Shaping a minibinder against the chaperone NapD

The target is the chaperone NapD from Vibrio: MPKNEVHISSLIVHVSPDYLETVKSQINLIDSAEVYGDSPEGKIVVVLETGAHGFITKTIDVINHLPHVLNTVMVYHQIETDLDDVDSNTGKQQSQVEGEV

The starting design is a helical minibinder of 81 residues: SYRRQVRRLVLVFAAQMLVDYPDSKLARRSIEEVIRANKAGESDRDLLRKMHSILNYFMARSRPGQILINLRRSVEEALAQ

Predicted structure:
Amino acid sequence: MPKNEVHISSLIVHVSPDYLETVKSQINLIDSAEVYGDSPEGKIVVVLETGAHGFITKTIDVINHLPHVLNTVMVYHQIETDLDDVDSNTGKQQSQVEGEV
Amino acid sequence: SYRRQVRRLVLVFAAQMLVDYPDSKLARRSIEEVIRANKAGESDRDLLRKMHSILNYFMARSRPGQILINLRRSVEEALAQ
């Protein structure tokens, strides 16, 4: 079954505050992860998005093994369909109309 | 895509509200309301408006962190599209 299934999770990653930028950079090296925010107290908001074949728990485990990561809390995990690039394809249309009324 | 953009904003919203308001039952209920609306297939703009209203409510009651301020801006930019 072809899938447009997307596994999406948001996490809070706790780190030592002095290492916020270091850990953010390391998380952004992970293809399925994107940093969306942090707090001065050492909390990093991360969104994980993988295709149907991706394993969110494996990515969480990778993040937990990063240096200076104290723990990781998953806030919400969702499996969604039709989040894929189908929307980008809906913008295809005949370009200019010419000669029509 | 716009839909993907909005879905990501929902997830960031859920996490950021918990970071900024960890002991707020109202924040947790607000998050659940947005997630429920998302699963029920409410339009992208209705989801954005719901998040925007919630953000305005909480930010008026407290001094929000920079990330919550940035999140509201992203919601506003998406609404403007």

The site lies across NapD's strands. The binder's first helix rests on target Ile8, Ile12, Tyr36, Val45, Val47, Val75 and Tyr76, and forms salt bridges with target Glu34, Glu49 and Glu80. All structures and effects on binding here are computed, with nothing measured. Each trial alters the best design so far, called the working design, and is compared with it.

Problem 1. What do the substitutions Arg4Pro/Arg8Ile/Leu11Asn do in the binder's first helix?

Solution. Predicted affinity increases, and all three are kept. Asn11 retains leucine's backbone hydrogen bond to target Ser10 and adds bonds to that serine's side chain and backbone. Binder Ile8 still lies against target Tyr36, but the salt bridges from positions 4 and 8 disappear. The new hydrogen bonds may outweigh that loss, though no substitution can be credited alone.

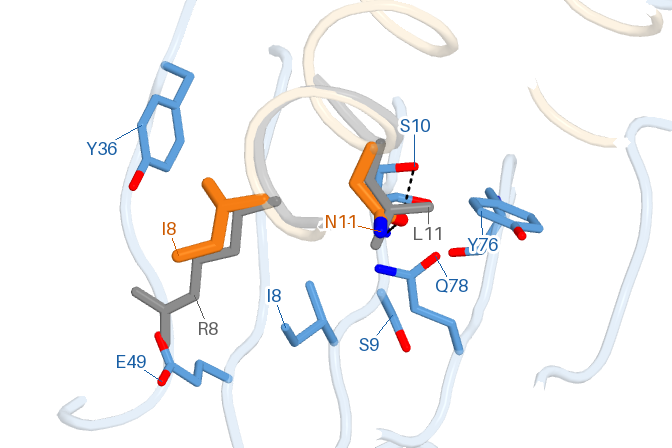
Leu11Asn and Arg8Ile, with old side chains gray, new ones orange, and target residues including Ser10 and Tyr36 blue. In every panel, a dashed line is a polar contact in that particular model; the text follows the consensus of the predictions, so the two can differ.

Problem 2. How does Ile8Leu/Asn11Tyr/Ile35Trp, spanning the first two helices, fare?

Solution. It is a far poorer predicted binder and is dropped. The original residues touch target Tyr36, Ser10 and Tyr76, whereas the variant cannot be placed reliably. Crowding by the new rings and loss of Asn11's hydrogen bonds are plausible causes.

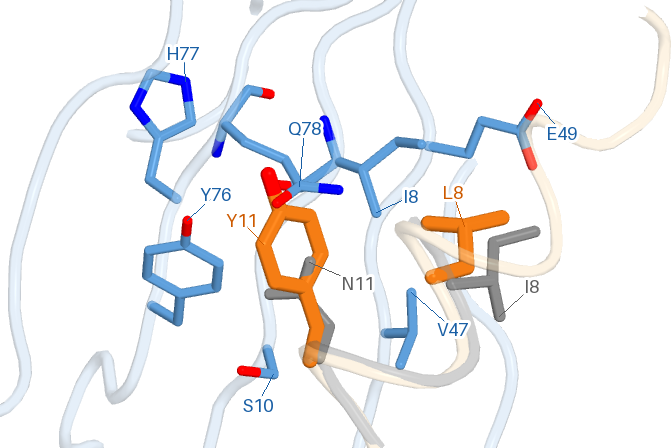
Asn11Tyr and Ile8Leu, overlaid on the working design's pose near target Ser10, Val47 and Tyr76.

Problem 3. What follows from Ile35Lys in the second helix?

Solution. Predicted affinity hardly moves, so Ile35 stays. Lysine also rests against target Tyr76 and adds a hydrogen bond to the backbone of target Val75. Its long carbon chain probably stands in for isoleucine.

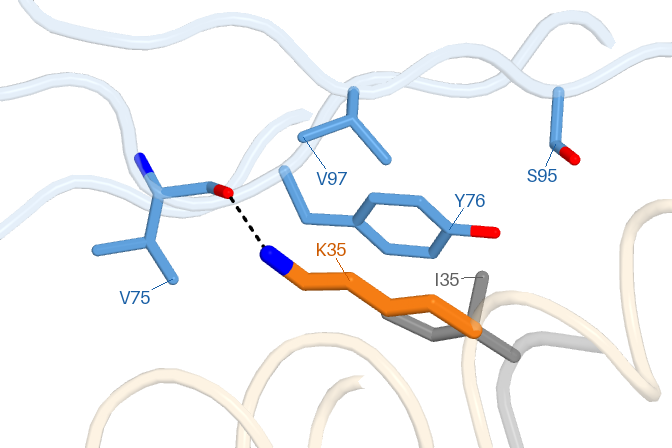
Ile35Lys beside target Val75 and Tyr76.

Problem 4. Does Arg3Val, early in the first helix, matter?

Solution. The two designs are about equal as predicted binders, and Arg3 remains. Arginine touches target Thr90, while valine meets target Val6, Ile8 and Glu49, apparently an even exchange.

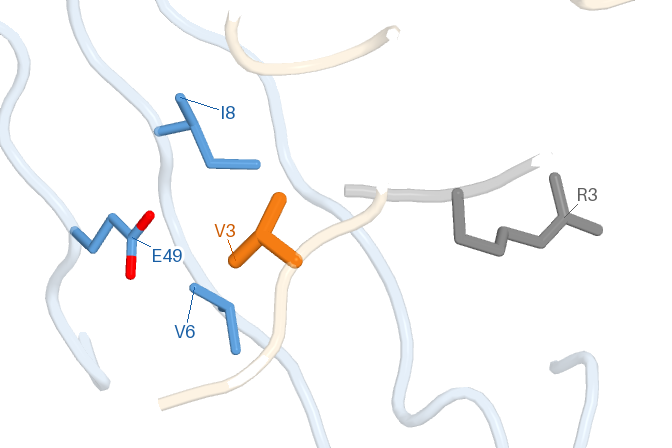
Arg3Val with target Val6, Ile8 and Glu49.

Problem 5. What happens with Arg3Tyr/Val10Tyr/Ala15Trp in the first helix?

Solution. Predicted affinity decreases sharply, and the set is discarded. In the working design, Val10 touches target Tyr76 and Ala15 sits against target Val45 and Val75. The variant has no trustworthy pose. Tryptophan may not fit where a methyl group did, but either tyrosine could share the blame.

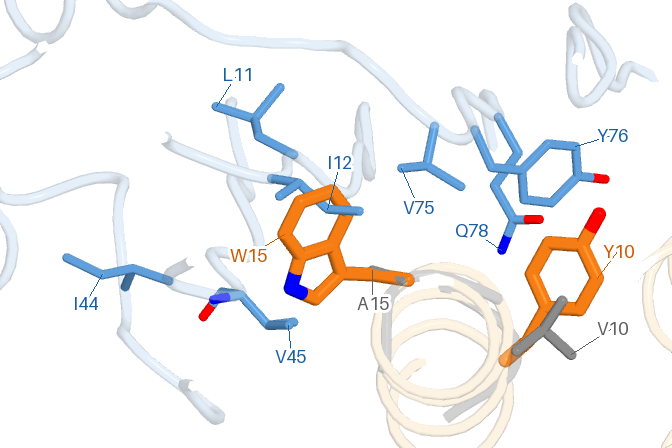
Ala15Trp and Val10Tyr, overlaid on the working design's pose near target Val45, Val75 and Tyr76.

Problem 6. How does the complex respond to Arg7Met in the first helix?

Solution. The substitution is predicted to stabilize the complex and is kept. Methionine preserves arginine's packing against target Ile8, Gln78 and Glu80, while giving up the salt bridge to Glu80. A flexible, nonpolar chain seems to suit this patch better than a charged one.

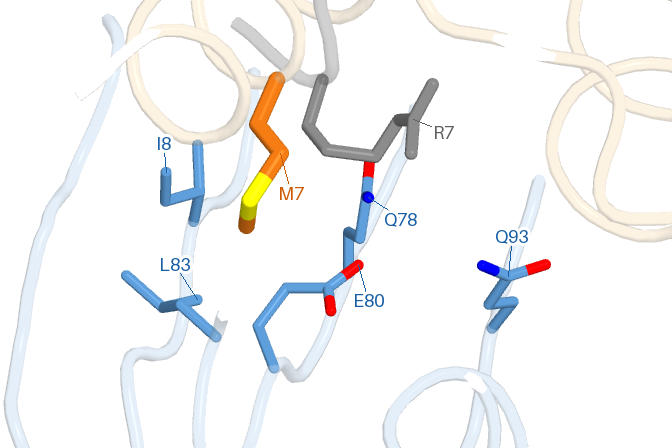
Arg7Met among target Ile8, Gln78 and Glu80.

Problem 7. What does reversing a charge in the second helix, with Lys39Glu, do?

Solution. Predicted affinity is much higher, and Glu39 joins the working design. Lysine only grazes target Gln93, whereas glutamate hydrogen bonds to target Tyr76. Binder Met7 also gains a backbone hydrogen bond with target Gln78. A carboxylate is a good acceptor for a tyrosine hydroxyl, which likely explains much of the gain.

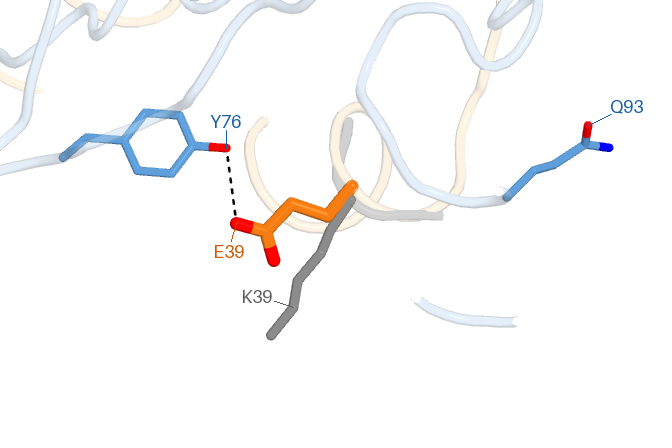
Lys39Glu with target Tyr76 and Gln93.

Problem 8. What is the effect of Leu18Tyr, late in the first helix?

Solution. Predicted affinity is lower, so Leu18 stays. Leucine touches target Ile12 and Val75; tyrosine keeps Val75 but exchanges Ile12 for Val101. The branched side chain probably fits this nonpolar spot better than a long ring with a polar tip.

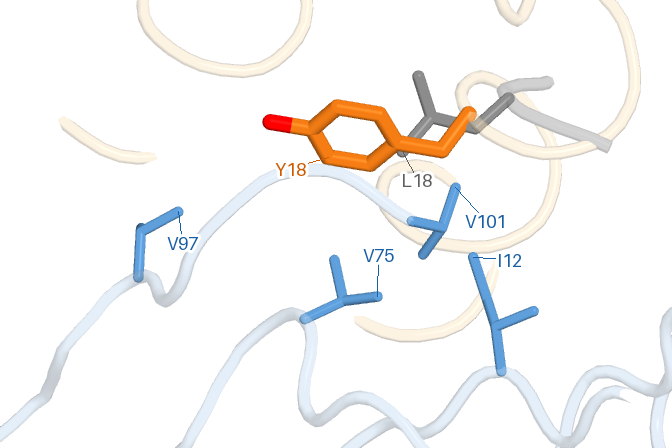
Leu18Tyr near target Ile12, Val75 and Val101.

Problem 9. Does Arg72Lys, in the fourth helix, shift the prediction?

Solution. Predicted affinity is essentially unchanged, and Arg72 is retained. Both residues are positive, and neither makes lasting contact with NapD.

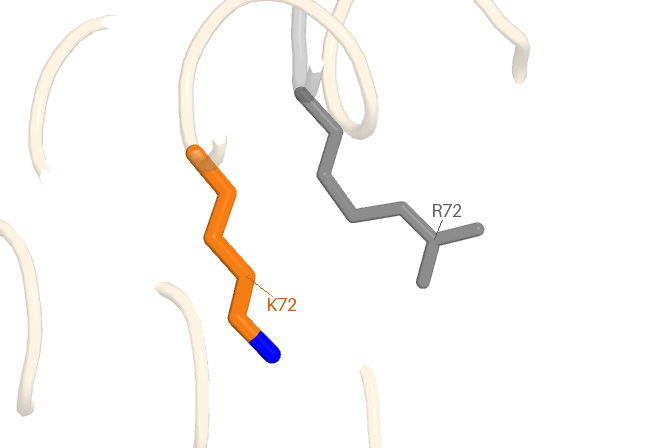
Arg72Lys, with no target residue near enough to draw.

Problem 10. What comes of Tyr2Phe at the start of the first helix?

Solution. The variant is a comparable predicted binder and is not adopted. Neither ring engages the target consistently, so the hydroxyl presumably matters little to the interface.

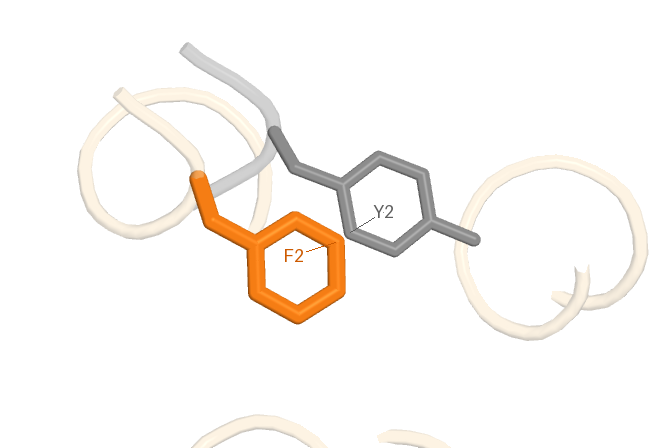
Tyr2Phe, with no target residue in drawing range.

Problem 11. How does Ile8Tyr/Ala15Ile/Asn38Trp, across the first two helices, compare?

Solution. It is predicted to destabilize the complex greatly and is set aside. Beforehand, binder Ile8 touches target Ile8 and Tyr36, Ala15 meets target Val45 and Val75, and Asn38 hydrogen bonds to target Tyr76 and Gln78. Afterward, no dependable arrangement emerges. As in trial 5, enlarging Ala15 may cause crowding, but neither trial isolates it.

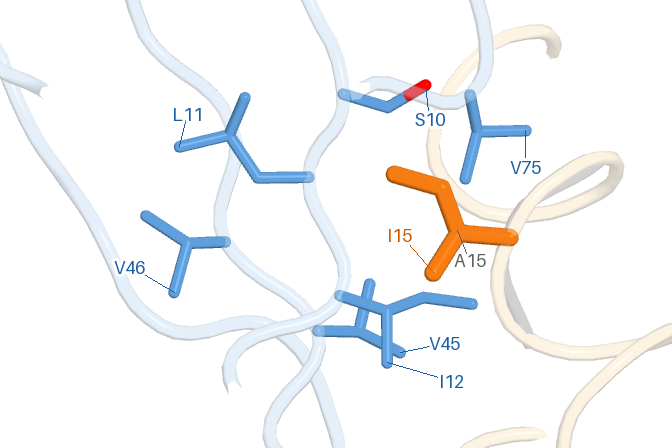
Ala15Ile, overlaid on the working design's pose near target Ile12, Val45 and Val75.

Problem 12. What happens when Pro4Arg returns a starting residue to the first helix?

Solution. This gives a better predicted binder, and Arg4 is carried forward. Proline touches target Leu83, while arginine restores the salt bridge to target Glu49, although Met7 loses its backbone bond with target Gln78. Both the charge pairing and arginine's greater ease in a helix may help. Trial 1 thus probably gains despite its proline.

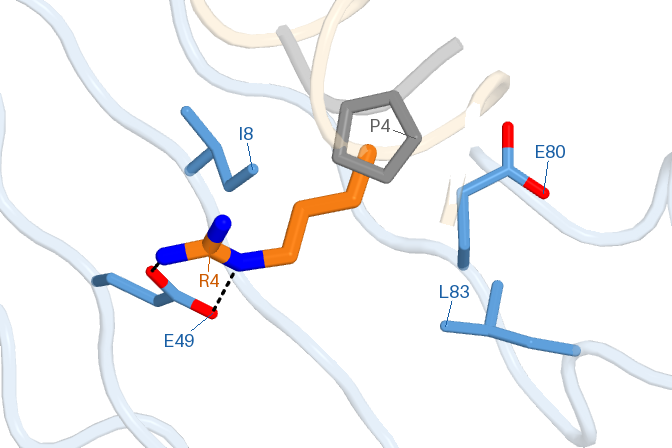
Pro4Arg with target Glu49 and Leu83.

Problem 13. Where does Arg4Val/Ile8Met/Val10Ile, all in the first helix, lead?

Solution. Predicted affinity decreases, and the working design stands. Val4 merely brushes target Val6 and Ile8, and the bridge to target Glu49 is gone. Met8 adds contact with target Val47, Ile10 stays on target Tyr76, and Met7 regains its backbone bond. The lost salt bridge is the likeliest cost, consistent with trial 12, though the other substitutions may contribute.

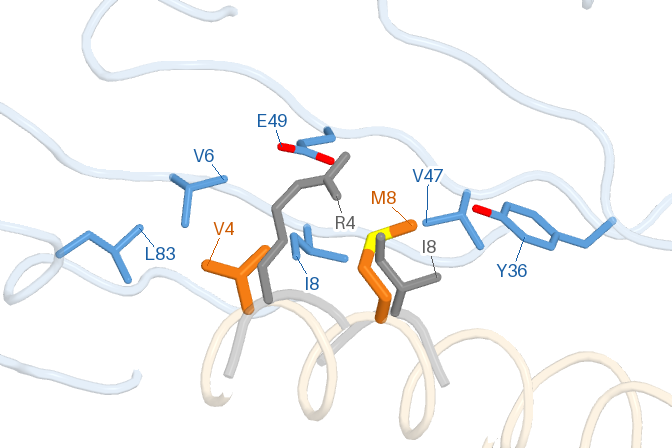
Ile8Met and Arg4Val near target Val6, Tyr36, Val47 and Glu49.

Problem 14. What does Arg28Tyr do in the second helix?

Solution. Predicted affinity holds about level, so Arg28 stays. Arginine only skims target Val97, Glu98 and Gly99, and tyrosine finds no steady partner, suggesting that little is at stake here.

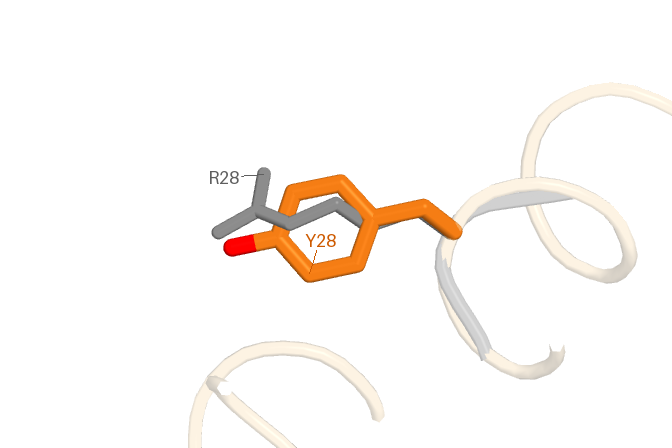
Arg28Tyr, with no target residue close enough to show.

Problem 15. How does shortening a second-helix side chain, with Glu39Asp, turn out?

Solution. The predicted stability of the complex is about the same, and Glu39 remains. Both acids hydrogen bond to target Tyr76 and touch target Gln93. Together with trial 7, this suggests that the carboxylate matters more than its reach.

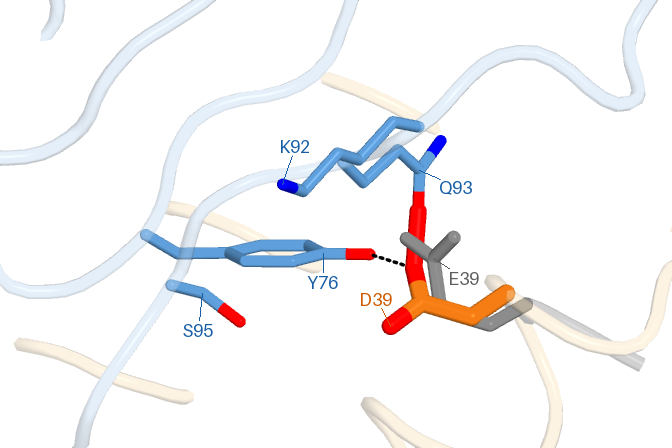
Glu39Asp beside target Tyr76, Gln93 and Ser95.

Problem 16. What results from Ile67Ser in the fourth helix?

Solution. Predicted affinity increases, and Ser67 is kept. Like isoleucine, serine lies against target Gly37, but it also hydrogen bonds to the backbone of target Asp38. A small hydroxyl-bearing residue probably suits this accessible stretch of backbone better than a hydrocarbon.

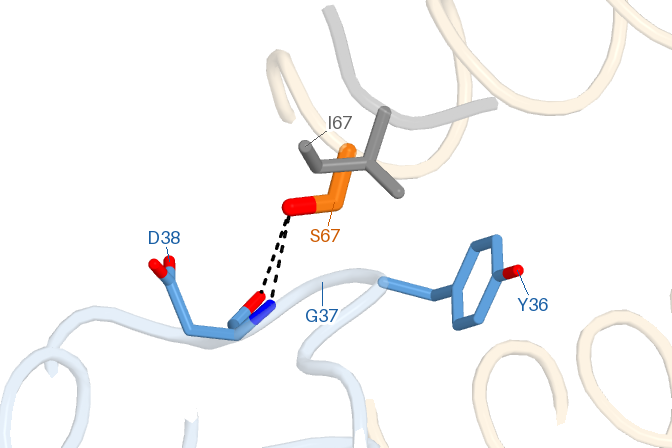
Ile67Ser next to target Tyr36, Gly37 and Asp38.

Problem 17. What about Asn11Thr/Val19Ile/Pro22Trp, in the first helix and the following loop?

Solution. Predicted affinity is similar, and none is adopted. Thr11 keeps the hydrogen bonding to target Ser10 and trades a bond to target Gln78 for one to the backbone of target Tyr76. Ile19, like valine, touches target Ile12 and Lys43, and position 22 stays off the interface. Binder Ile8 gains target Val47 while Leu18 loses target Ile12. Threonine appears able to fill asparagine's role, although opposing effects could cancel.

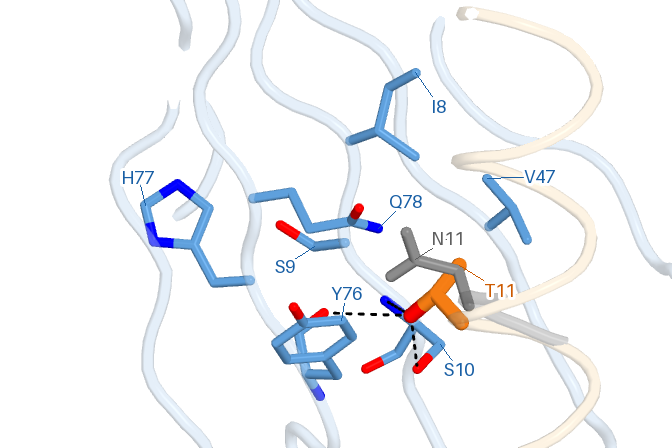
Asn11Thr among target Ser10, Tyr76 and Gln78.

The best design overall comes from trial 16. It differs from the start by Arg7Met/Arg8Ile/Leu11Asn/Lys39Glu/Ile67Ser and is a far better predicted binder, with a confidently modelled interface.

Its sequence is: SYRRQVMILVNVFAAQMLVDYPDSKLARRSIEEVIRANEAGESDRDLLRKMHSILNYFMARSRPGQSLINLRRSVEEALAQ

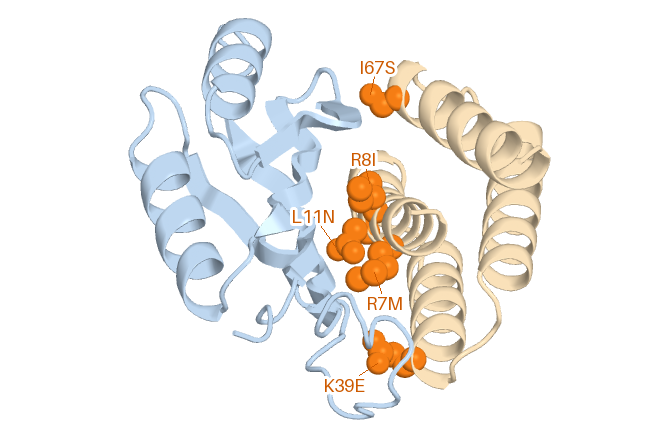
The whole final complex, with NapD pale blue, the binder pale orange, and side chains that differ from the start as orange spheres.

The predictions favor a first helix that lays nonpolar side chains of moderate or small size across NapD's strands: Met7 on target Ile8, binder Ile8 and Val12 on target Tyr36, Ala15 on target Val45 and Val75, and Leu18 and Val19 on target Ile12. Within that face, position 11 appears to want a small polar partner for target Ser10, such as asparagine or threonine.

Around this core, they favor arginine at binder position 4 for target Glu49, an acid at 39 for target Tyr76, and serine at 67 for the backbone of target Asp38. The single substitutions at binder positions 2, 3, 28, 35 and 72 make little predicted difference. The predictions argue against tyrosine at 18, lysine at 39 and giving up Arg4. Above all, they disfavor adding several bulky side chains at once at positions such as 8, 10, 11, 15, 35 and 38.